# Editing an antibody against glycine cleavage system H protein

The target is the lipoyl-binding domain of glycine cleavage system H protein from Bacteroides thetaiotaomicron: IAYVGITDYAQEQLGDIVFVDIPTVGETLEAGETFGTIEVVKTISDLFLPLAGEILEQNEALEENPELVNKDPYGEGWLIKMK

The starting design is an antibody Fv: VH: QVQLPESGPRLVKPSETLSLTCSVSGESINNRRSLWTWIRQHPGKGLEWIGNIVAGVSPQYSPSLKTRLTISIDTSKNQFYLRLNSATAADTAVYYCARERRGPRTRNGPRIESAVWGQGTTVTVSS VL: DIVMTQSPLSLPVTPGEPASISCRSSQSLDRPNGYINLDWYLQKPGQSPQLLIYLVSNRASGVPDRFSGSGSGTYFTLKISRVEAEDVGVYYCMQYLQNSGTFGQGTKVEIK

Predicted complex (target, then binder):
């Protein structure tokens, strides 16, 4: 089981995150494939999977609180669990 | 149904501040899926993007207006605002507020659930 | 600033015939993720603008399928497969790259 998120550097480069979308829960993807998107003001960025595997769940807290990705990228701002 | 009436003084003197209000009904302005935008249209001309804001996020401004421009939200009144300092005759226009609401995305599809514009309000900058 | 240039600026049409409007940007709108914030708006006579196409090719809710959009890089096209009388008005393209938006100057579509 691995938790996947973005780095502090990446969240700083992206800016304030307003929406996170992970439509791939339950799917098995290859490394480098897009597993979701992250949106800042009118800009959509793809999230690329770092390792091949199955997307087990998404961080549901990000539906109401996407800013957790900015505020706590290595803790509560995690994006997915995978195996 | 969302409605976005614009309001404010119709006549502004040069060098004064142009201030407009967009009153939002039918939706809470305090949500992260909605992008609130100001656009203007000069007499006989096309559209000009002024700036936008998402609740809880810093606004984005047109580079040509940035030094004079403030966009803000008051969630308790369900309104967002345009303030443009040091008005000149070049600021004479119809001003629109607009909302883009993002909906559920498909795996490969971008999503805009709906887009709504106000009716527009004319502001004249003249002595 | 990214300048958006539309062509033609005036487009007289006959109902039932196709129409095409182009929009050219002063720099590429391509992004590594493949999403291009290039939208089309229609302002009918006496009305506020309305969103027609977003992200190059996606029709907004309620927009008939006779409207289609395409393009990449610096060149984008809106097509109307069979023009109807209700399609008259001014069409605008708009880009949104790097937190800044710019409209084209508009294309006035009117019945011959």
């Amino acid at each position: 089981i691995a938790y996947v998120g973005i780095t502090d550097y990446a969240q700083e480069q992206l800016g304030d995150i307003v929406f996170v979308d992970i439509p791939t829960v339950g799917e098995t993807l290859e490394a480098g494939e897009t597993f979701g998107t992250i949106e800042v003001v009118k800009t959509i960025s793809d999230l690329f999977l770092p390792l091949a595997g199955e997307i087990l769940e998404q961080n549901e807290a990000l539906e109401e609180n996407p800013e957790l990705v900015n505020k706590d990228p290595y803790g509560e701002g995690w994006l997915i669990k995978m195996k | 149904q969302v409605q976005l009436p614009e309001s404010g003084p119709r006549l502004v003197k040069p060098s004064e501040t142009l201030s407009l209000t967009c009153s939002v009904s039918g939706e809470s302005i305090n949500n992260r899926r909605s992008l609130w935008t100001w656009i203007r249209q000069h007499p006989g001309k096309g559209l000009e993007w002024i700036g936008n804001i998402v609740a809880g996020v810093s606004p984005q401004y047109s580079p040509s207006l940035k030094t004079r421009l403030t966009i803000s939200i008051d969630t308790s009144k369900n309104q967002f605002y345009l303030r443009l300092n040091s008005a000149t005759a070049a600021d004479t226009a119809v001003y629109y507020c607009a909302r883009e609401r993002r909906g559920p995305r498909t795996r490969n599809g971008p999503r805009i659930e709906s887009a709504v514009w106000g009716q527009g309000t004319t502001v004249t900058v003249s002595s | 600033d990214i300048v958006m240039t539309q062509s033609p600026l005036s487009l007289p049409v006959t109902p039932g015939e196709p129409a095409s409007i182009s929009c050219r940007s002063s720099q590429s709108l391509d992004r590594p993720n493949g999403y291009i914030n290039l939208d089309w708006y229609l302002q009918k006579p006496g009305q506020s603008p309305q969103l027609l196409i977003y992200l190059v090719s996606n029709r907004a809710s309620g927009v008939p399928d006779r409207f289609s959009g395409s393009g990449s890089g610096t060149y984008f096209t809106l097509k109307i497969s069979r023009v109807e009388a209700e399609d008259v008005g001014v069409y605008y393209c708009m880009q949104y790259l790097q937190n800044s938006g710019t409209f084209g100057q508009g294309t006035k579509v009117e019945i011959k």

The target site spans strands carrying Val18, Phe19, Asp21, Glu39, Ile44 and Asp46, a loop holding Val41 and Lys42, and a helical stretch around Glu63 and Glu67. It is largely acidic, with hydrophobic patches. Antibody residues are marked VH or VL and numbered sequentially along each chain.

Every structure and outcome here is computed by a model, and none is measured. Each design is made from the best so far, called the working design, and compared with it.

## CDR-H3

What happens with glycine in place of VH Arg105 and isoleucine in place of VH Arg111?

The pair is predicted to be damaging. The model cannot place the antibody reliably either before or after the edits, so no contacts explain the result. The starting sequence remains the working design.

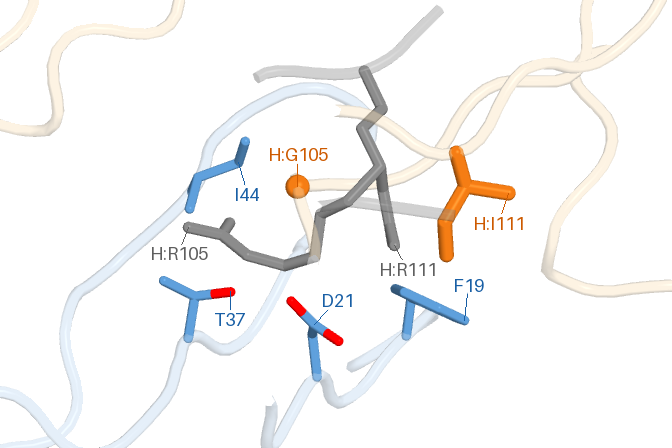
Glycine in place of VH Arg105 and isoleucine in place of VH Arg111, with old side chains gray, new ones orange, and target Phe19, Asp21, Thr37 and Ile44 blue. Throughout, dashed lines are the polar contacts of just the one model drawn; some don't hold up in repeat predictions, and the text doesn't count them.

What about threonine in place of VH Arg111 alone?

This design is more likely to bind, by the model, and becomes the working design. Arg111 had no reliable placement, and Thr111 makes no consistent contact with the target. Any benefit may be indirect, perhaps through the shape of the loop.

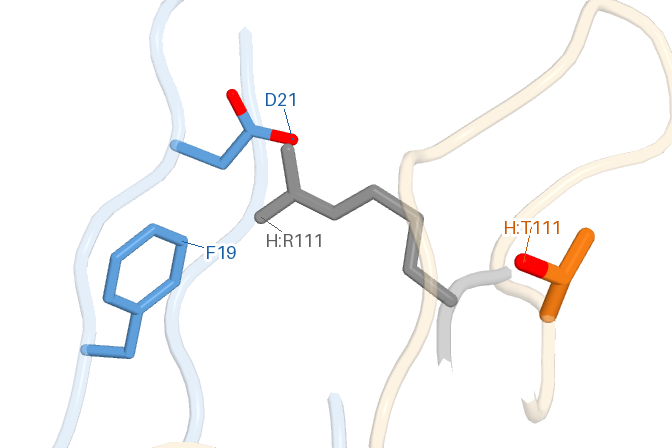
Threonine in place of VH Arg111, with target Phe19 and Asp21.

## CDR-L1

How does the antibody fare with glycine in place of VL Asn33 and valine in place of VL Gly34?

It is predicted to bind more tightly, and both edits are carried forward. Gly33 keeps the backbone-to-backbone hydrogen bond with target Asp46, which needs no side chain, but gives up the asparagine's packing on target Phe48. Val34, like the glycine before it, only grazes target Ile44 and Ser45, and now brushes Thr43 too.

Nearby, VL Asn37 gains packing on target Lys42, while VL Arg31 loses hydrogen bonds to target Ser45 and the Ile44 backbone. Moving the flexible glycine may let the loop settle differently, though neither edit can be credited alone.

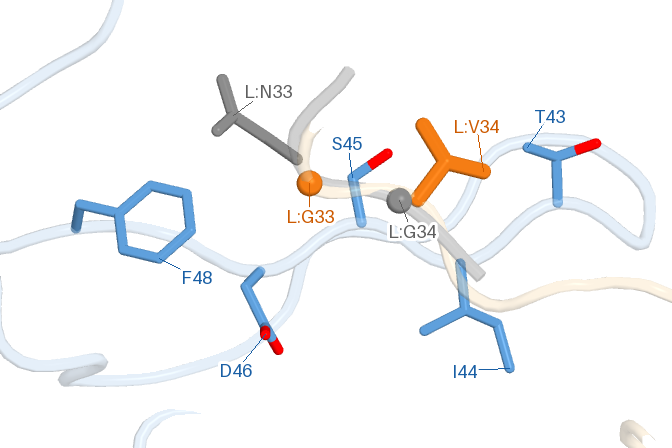
Glycine in place of VL Asn33 and valine in place of VL Gly34, with target Thr43, Ile44, Ser45, Asp46 and Phe48.

## CDR-H3 near target Asp21 and Pro23

What does alanine in place of VH Arg105 do?

The edit is predicted to be advantageous and joins the working design. The arginine packed on target Thr37 and formed a salt bridge with Asp46. Alanine loses both contacts, but keeps the backbone hydrogen bond to target Asp21 and now packs against that residue.

Salt bridges appear elsewhere, from VH Arg33 to target Asp21 and from VH Arg107 to target Glu27. VH Val57 gains packing on target Val41, while VH Arg102 stops packing on target Glu39. A small side chain here may let the neighbouring arginines reach their own acidic partners.

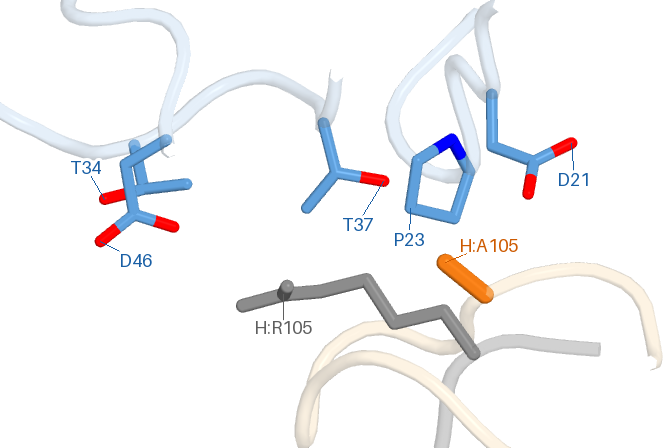
Alanine in place of VH Arg105, with target Asp21, Pro23, Thr37 and Asp46.

And lysine in place of VH Arg102, together with leucine in place of VH Ala105?

Predicted binding is much weaker, so neither edit is kept. Arg102 packed on target Phe19 and Ile44 and formed a salt bridge with Glu39. Lysine has the same charge but retains only the Phe19 contact.

Leu105 spreads over target Asp21, Pro23, Gly36 and Thr37, yet loses the backbone hydrogen bond to Asp21. VL Tyr35 also comes off target Thr37. The leucine may crowd this spot, although its effect cannot be separated from the lysine's.

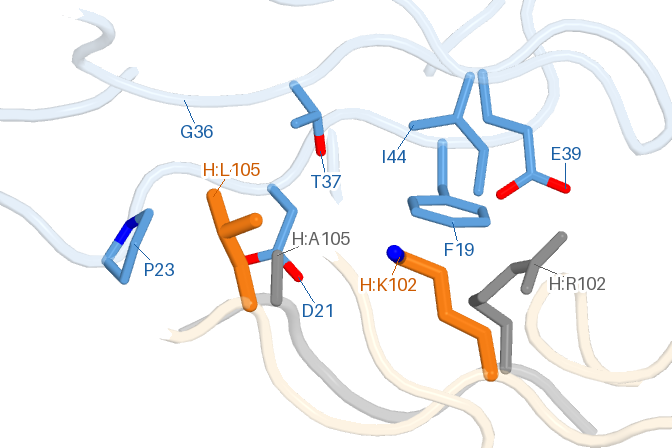
Lysine in place of VH Arg102 and leucine in place of VH Ala105, with target Phe19, Asp21, Pro23, Thr37, Glu39 and Ile44.

How does tyrosine in place of VH Thr106 compare?

The design is less likely to bind, by the model, and threonine stays. Both residues merely brush target Pro23, so the ring finds no new surface. VH Arg102 gains packing on target Glu39 and VH Ala105 on target Pro23, which leaves the decline unexplained by the contacts.

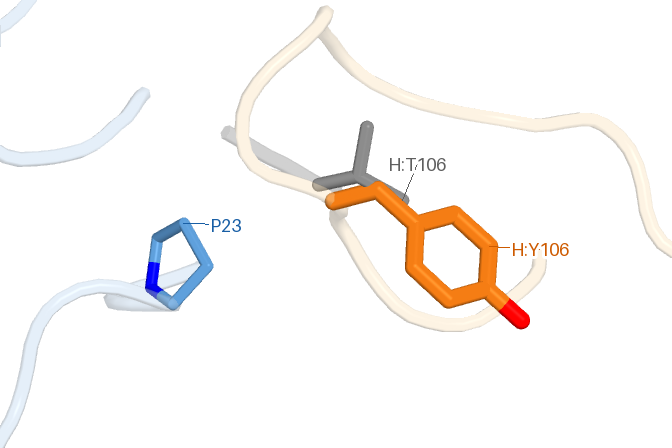
Tyrosine in place of VH Thr106, with target Pro23.

## The loops facing target Lys42 and Asp21

What follows from tryptophan in place of VH Asn52 and tyrosine in place of VL Asn37?

Together they are predicted to be severely damaging and are dropped. Trp52 packs on target Val41 and Lys42, which the asparagine hardly reached. VL Asn37, however, packed on target Lys42 and hydrogen-bonded to its backbone, and Tyr37 makes only glancing contact. VH Arg102 also loses its packing on target Ile44. The lost hydrogen bond is a plausible cause, though either large ring could contribute.

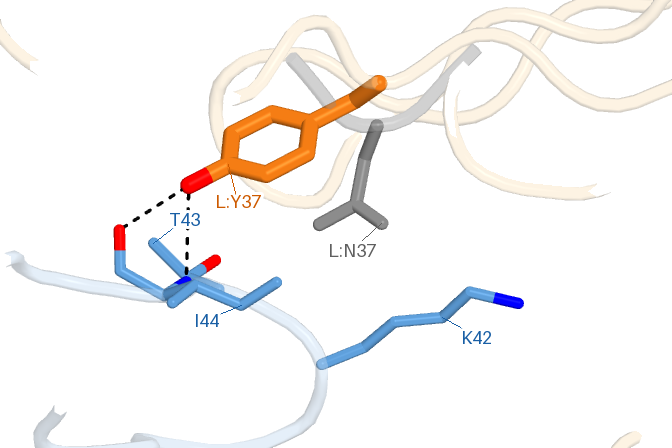
Tyrosine in place of VL Asn37, with target Lys42, Thr43 and Ile44.

What is the effect of isoleucine in place of both VH Arg33 and VH Thr106?

The antibody is predicted to bind more weakly, and the working design stands. Ile33 still packs on target Phe19 but, being uncharged, cannot keep the salt bridge with Asp21. Ile106 grazes target Pro23 just as threonine did.

VH Ala105 also loses its backbone hydrogen bond to target Asp21, and VH Arg102 its packing on target Ile44. The weakened hold on Asp21 may account for the result, but neither edit is isolated.

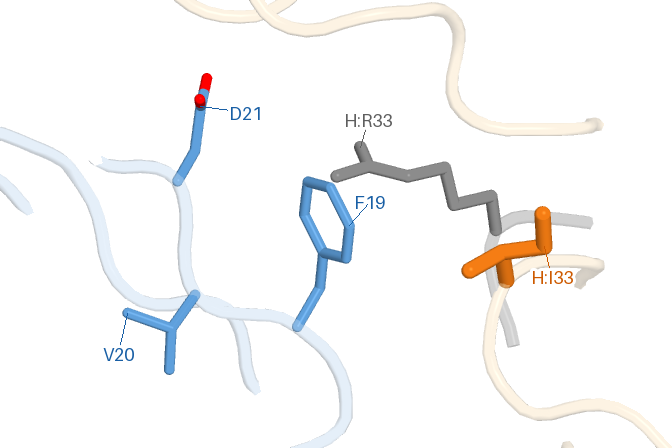
Isoleucine in place of VH Arg33, with target Phe19, Val20 and Asp21.

How about histidine in place of VH Pro104 with arginine in place of VL Tyr96?

The model rates this pair less likely to bind, so it is set aside. His104 packs on target Asp21, which proline only skimmed. Arg96 packs on target Lys42 as the tyrosine did, but brings a positive charge up to another. Repulsion could outweigh the added packing, though the edits are not separated here.

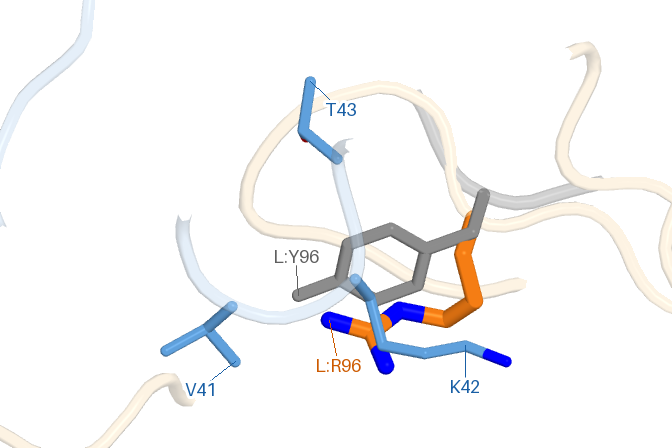
Arginine in place of VL Tyr96, with target Val41, Lys42 and Thr43.

What comes of asparagine in place of VH Gln60 and lysine in place of VH Pro104?

Tighter binding is predicted, and both edits enter the working design. Gln60 had no lasting target contact, and Asn60 only just reaches target Val41. Lys104 trades the proline's slight contact with target Asp21 for a salt bridge with Glu63. A long, positive side chain suits that acidic helix, making the bridge an appealing explanation, although the lysine is not tested alone.

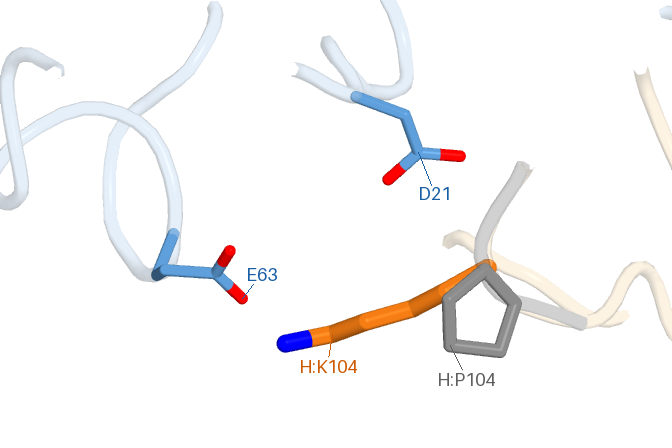
Lysine in place of VH Pro104, with target Asp21 and Glu63.

What does arginine in place of VL Tyr96 do by itself?

It is predicted to be strongly damaging, so tyrosine remains. The ring packed on target Lys42, whereas the arginine now hardly meets it. Target Lys42 also loses its salt bridge with VL Asp39 and its packing with VL Asn37. Both designs carrying Arg96 fare worse, which suggests that the pocket around this lysine has no place for another positive charge.

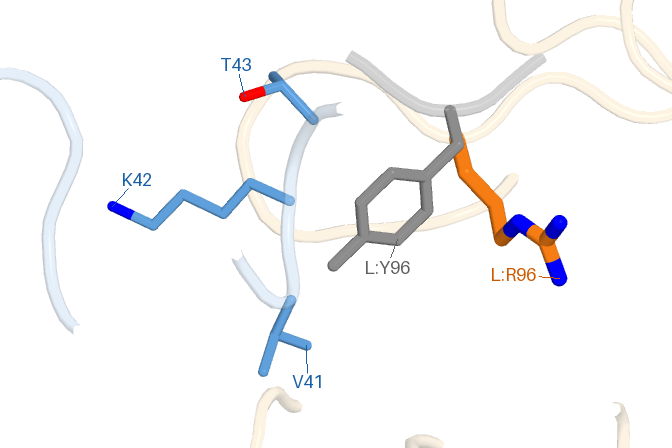
Arginine in place of VL Tyr96 as a single edit, with target Val41, Lys42 and Thr43.

Does alanine in place of VH Asn52 make a difference?

The edit is predicted to be tolerated, with about the same result, and is not carried forward. The asparagine's faint contacts with target Val41 and Lys42 disappear. VH Val57 trades packing on target Val41 for Val18, and VH Arg32 gains a hydrogen bond to the backbone of target Ile17. The asparagine side chain appears to contribute little.

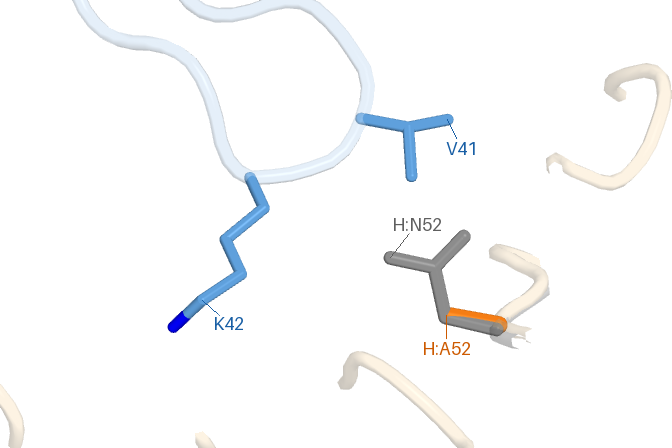
Alanine in place of VH Asn52, with target Val41 and Lys42.

What if isoleucine in place of VH Arg33 is paired with tyrosine in place of VH Leu35?

The design is far less likely to bind, by the model, and both edits are discarded. Leu35 packed on target Lys42. Tyr35 keeps that contact, adds packing on target Glu39 and Val41, and hydrogen-bonds to Glu39.

Meanwhile Ile33 holds neither target Phe19 nor Asp21, and VH Val57 comes off target Val41. Both designs with Ile33 lose the Asp21 salt bridge and fare worse, which points to the value of Arg33, though each includes a second edit.

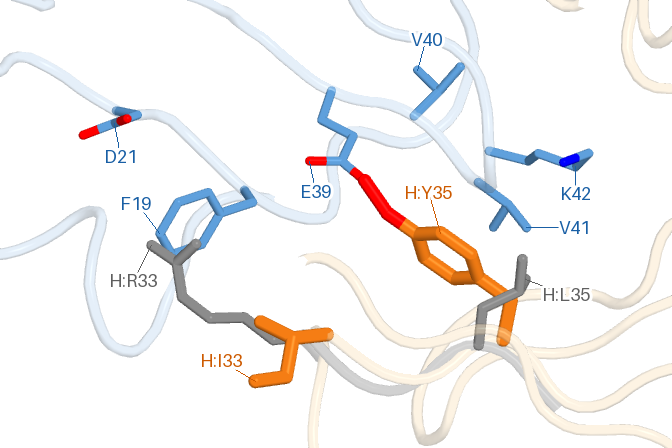
Tyrosine in place of VH Leu35 and isoleucine in place of VH Arg33, with target Phe19, Asp21, Glu39, Val41 and Lys42.

## Around target Ile44

How does the model treat tyrosine in place of VH Arg102?

It predicts essentially unchanged binding, and the working design keeps arginine. Both side chains pack on target Phe19 and Ile44. Tyrosine gives up the salt bridge with target Glu39 but also removes a positive charge close to Lys42, and these effects may cancel. Covering both hydrophobic residues, which the earlier lysine did not do, seems to matter more here than charge.

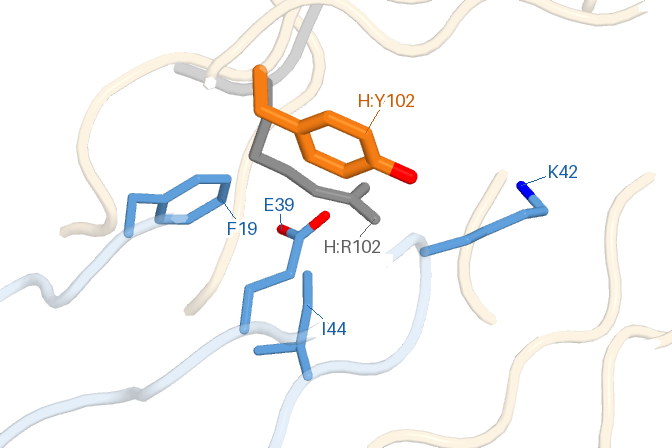
Tyrosine in place of VH Arg102, with target Phe19, Glu39, Lys42 and Ile44.

What happens with asparagine in place of VL Gly33 and aspartate in place of VL Tyr35?

Predicted binding falls sharply, and neither edit is retained. Tyr35 packed on target Thr37, Ile44 and Asp46, hydrogen-bonded to Asp46, and paired its backbone with that of Ile44. Asp35 has no consistent contact. Asn33 loses the backbone hydrogen bond to target Asp46 and only skims Ser45.

The antibody shifts on the target, and VH Arg33 switches from target Asp21 to Glu39. Asn33 made the Asp46 bond in an earlier design, so suspicion falls more on the aspartate, which removes a ring and brings negative charge to an acidic surface.

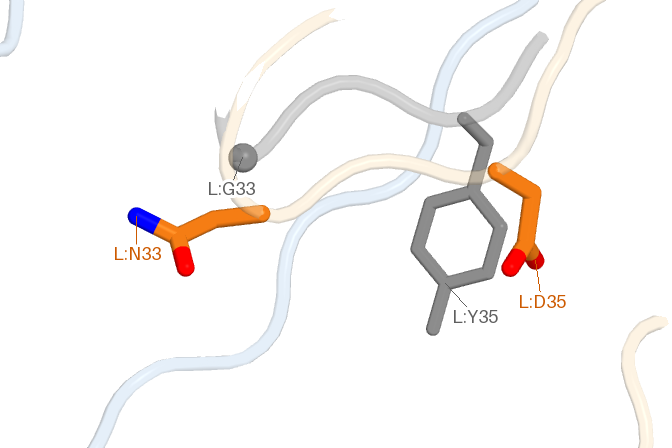
Aspartate in place of VL Tyr35 and asparagine in place of VL Gly33, with the old binder laid onto the new pose and no target residue close enough to draw.

And phenylalanine in place of VL Asn37?

Much weaker binding is predicted, so asparagine stays. The ring packs on target Lys42, Thr43 and Ile44, but cannot make the asparagine's hydrogen bond to the Lys42 backbone. VH Val57 also loses its packing on target Val41. As with the earlier tyrosine, a bulky ring appears to be a poor substitute for a small, well-placed amide.

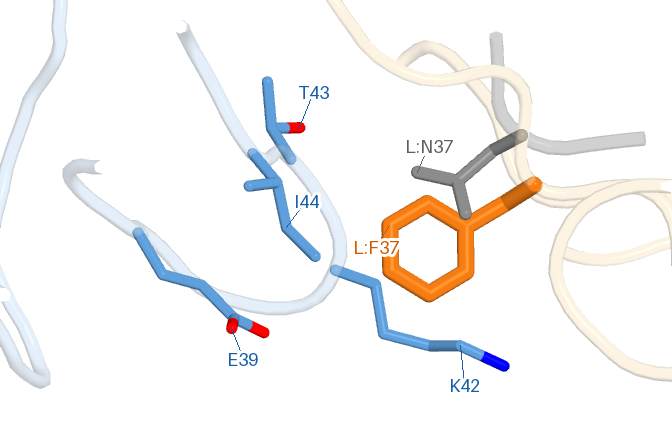
Phenylalanine in place of VL Asn37, with target Glu39, Lys42, Thr43 and Ile44.

## What this target wants from a binder

The best design overall carries VH Asn60, Lys104, Ala105 and Thr111, with VL Gly33 and Val34. By the model, it is far more likely to bind than the start, and its interface is confidently predicted.

Its sequence is: VH: QVQLPESGPRLVKPSETLSLTCSVSGESINNRRSLWTWIRQHPGKGLEWIGNIVAGVSPNYSPSLKTRLTISIDTSKNQFYLRLNSATAADTAVYYCARERRGKATRNGPTIESAVWGQGTTVTVSS VL: DIVMTQSPLSLPVTPGEPASISCRSSQSLDRPGVYINLDWYLQKPGQSPQLLIYLVSNRASGVPDRFSGSGSGTYFTLKISRVEAEDVGVYYCMQYLQNSGTFGQGTKVEIK

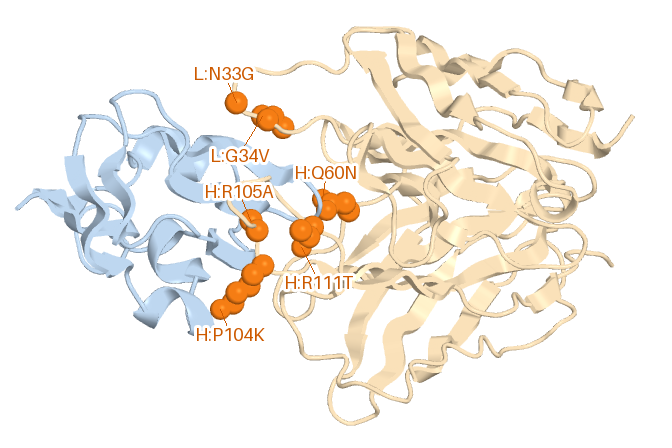
The whole final complex, with the target pale blue, the binder pale orange, and side chains that differ from the start as orange spheres.

The predictions favor enclosing target Lys42. VH Glu100 and VL Asp39 supply negative charge, VH Leu35 and VL Tyr96 pack against it, and the small amide of VL Asn37 bonds to its backbone.

On the surrounding acidic surface, they favor long, positive side chains. VH Arg33 pairs with target Asp21, VH Lys104 with Glu63, VH Arg32 with Glu67, and VH Arg107 with Glu27 and Glu33, although none is isolated by a single edit.

The hydrophobic patches are covered in the model by arginine or tyrosine at VH 102, over target Phe19 and Ile44, and by VH Val54 and Val57 on target Val41. VL Tyr35 and Gly33 hold the target strand at Ile44 and Asp46, while a small residue at VH 105 fits against target Asp21.

The predictions argue against positive charge at VL 96, rings at VL 37 and tyrosine at VH 106. Less certainly, they disfavor aspartate at VL 35, leucine at VH 105 and isoleucine at VH 33. Extra packing is not predicted to pay when it comes with the loss of a backbone hydrogen bond.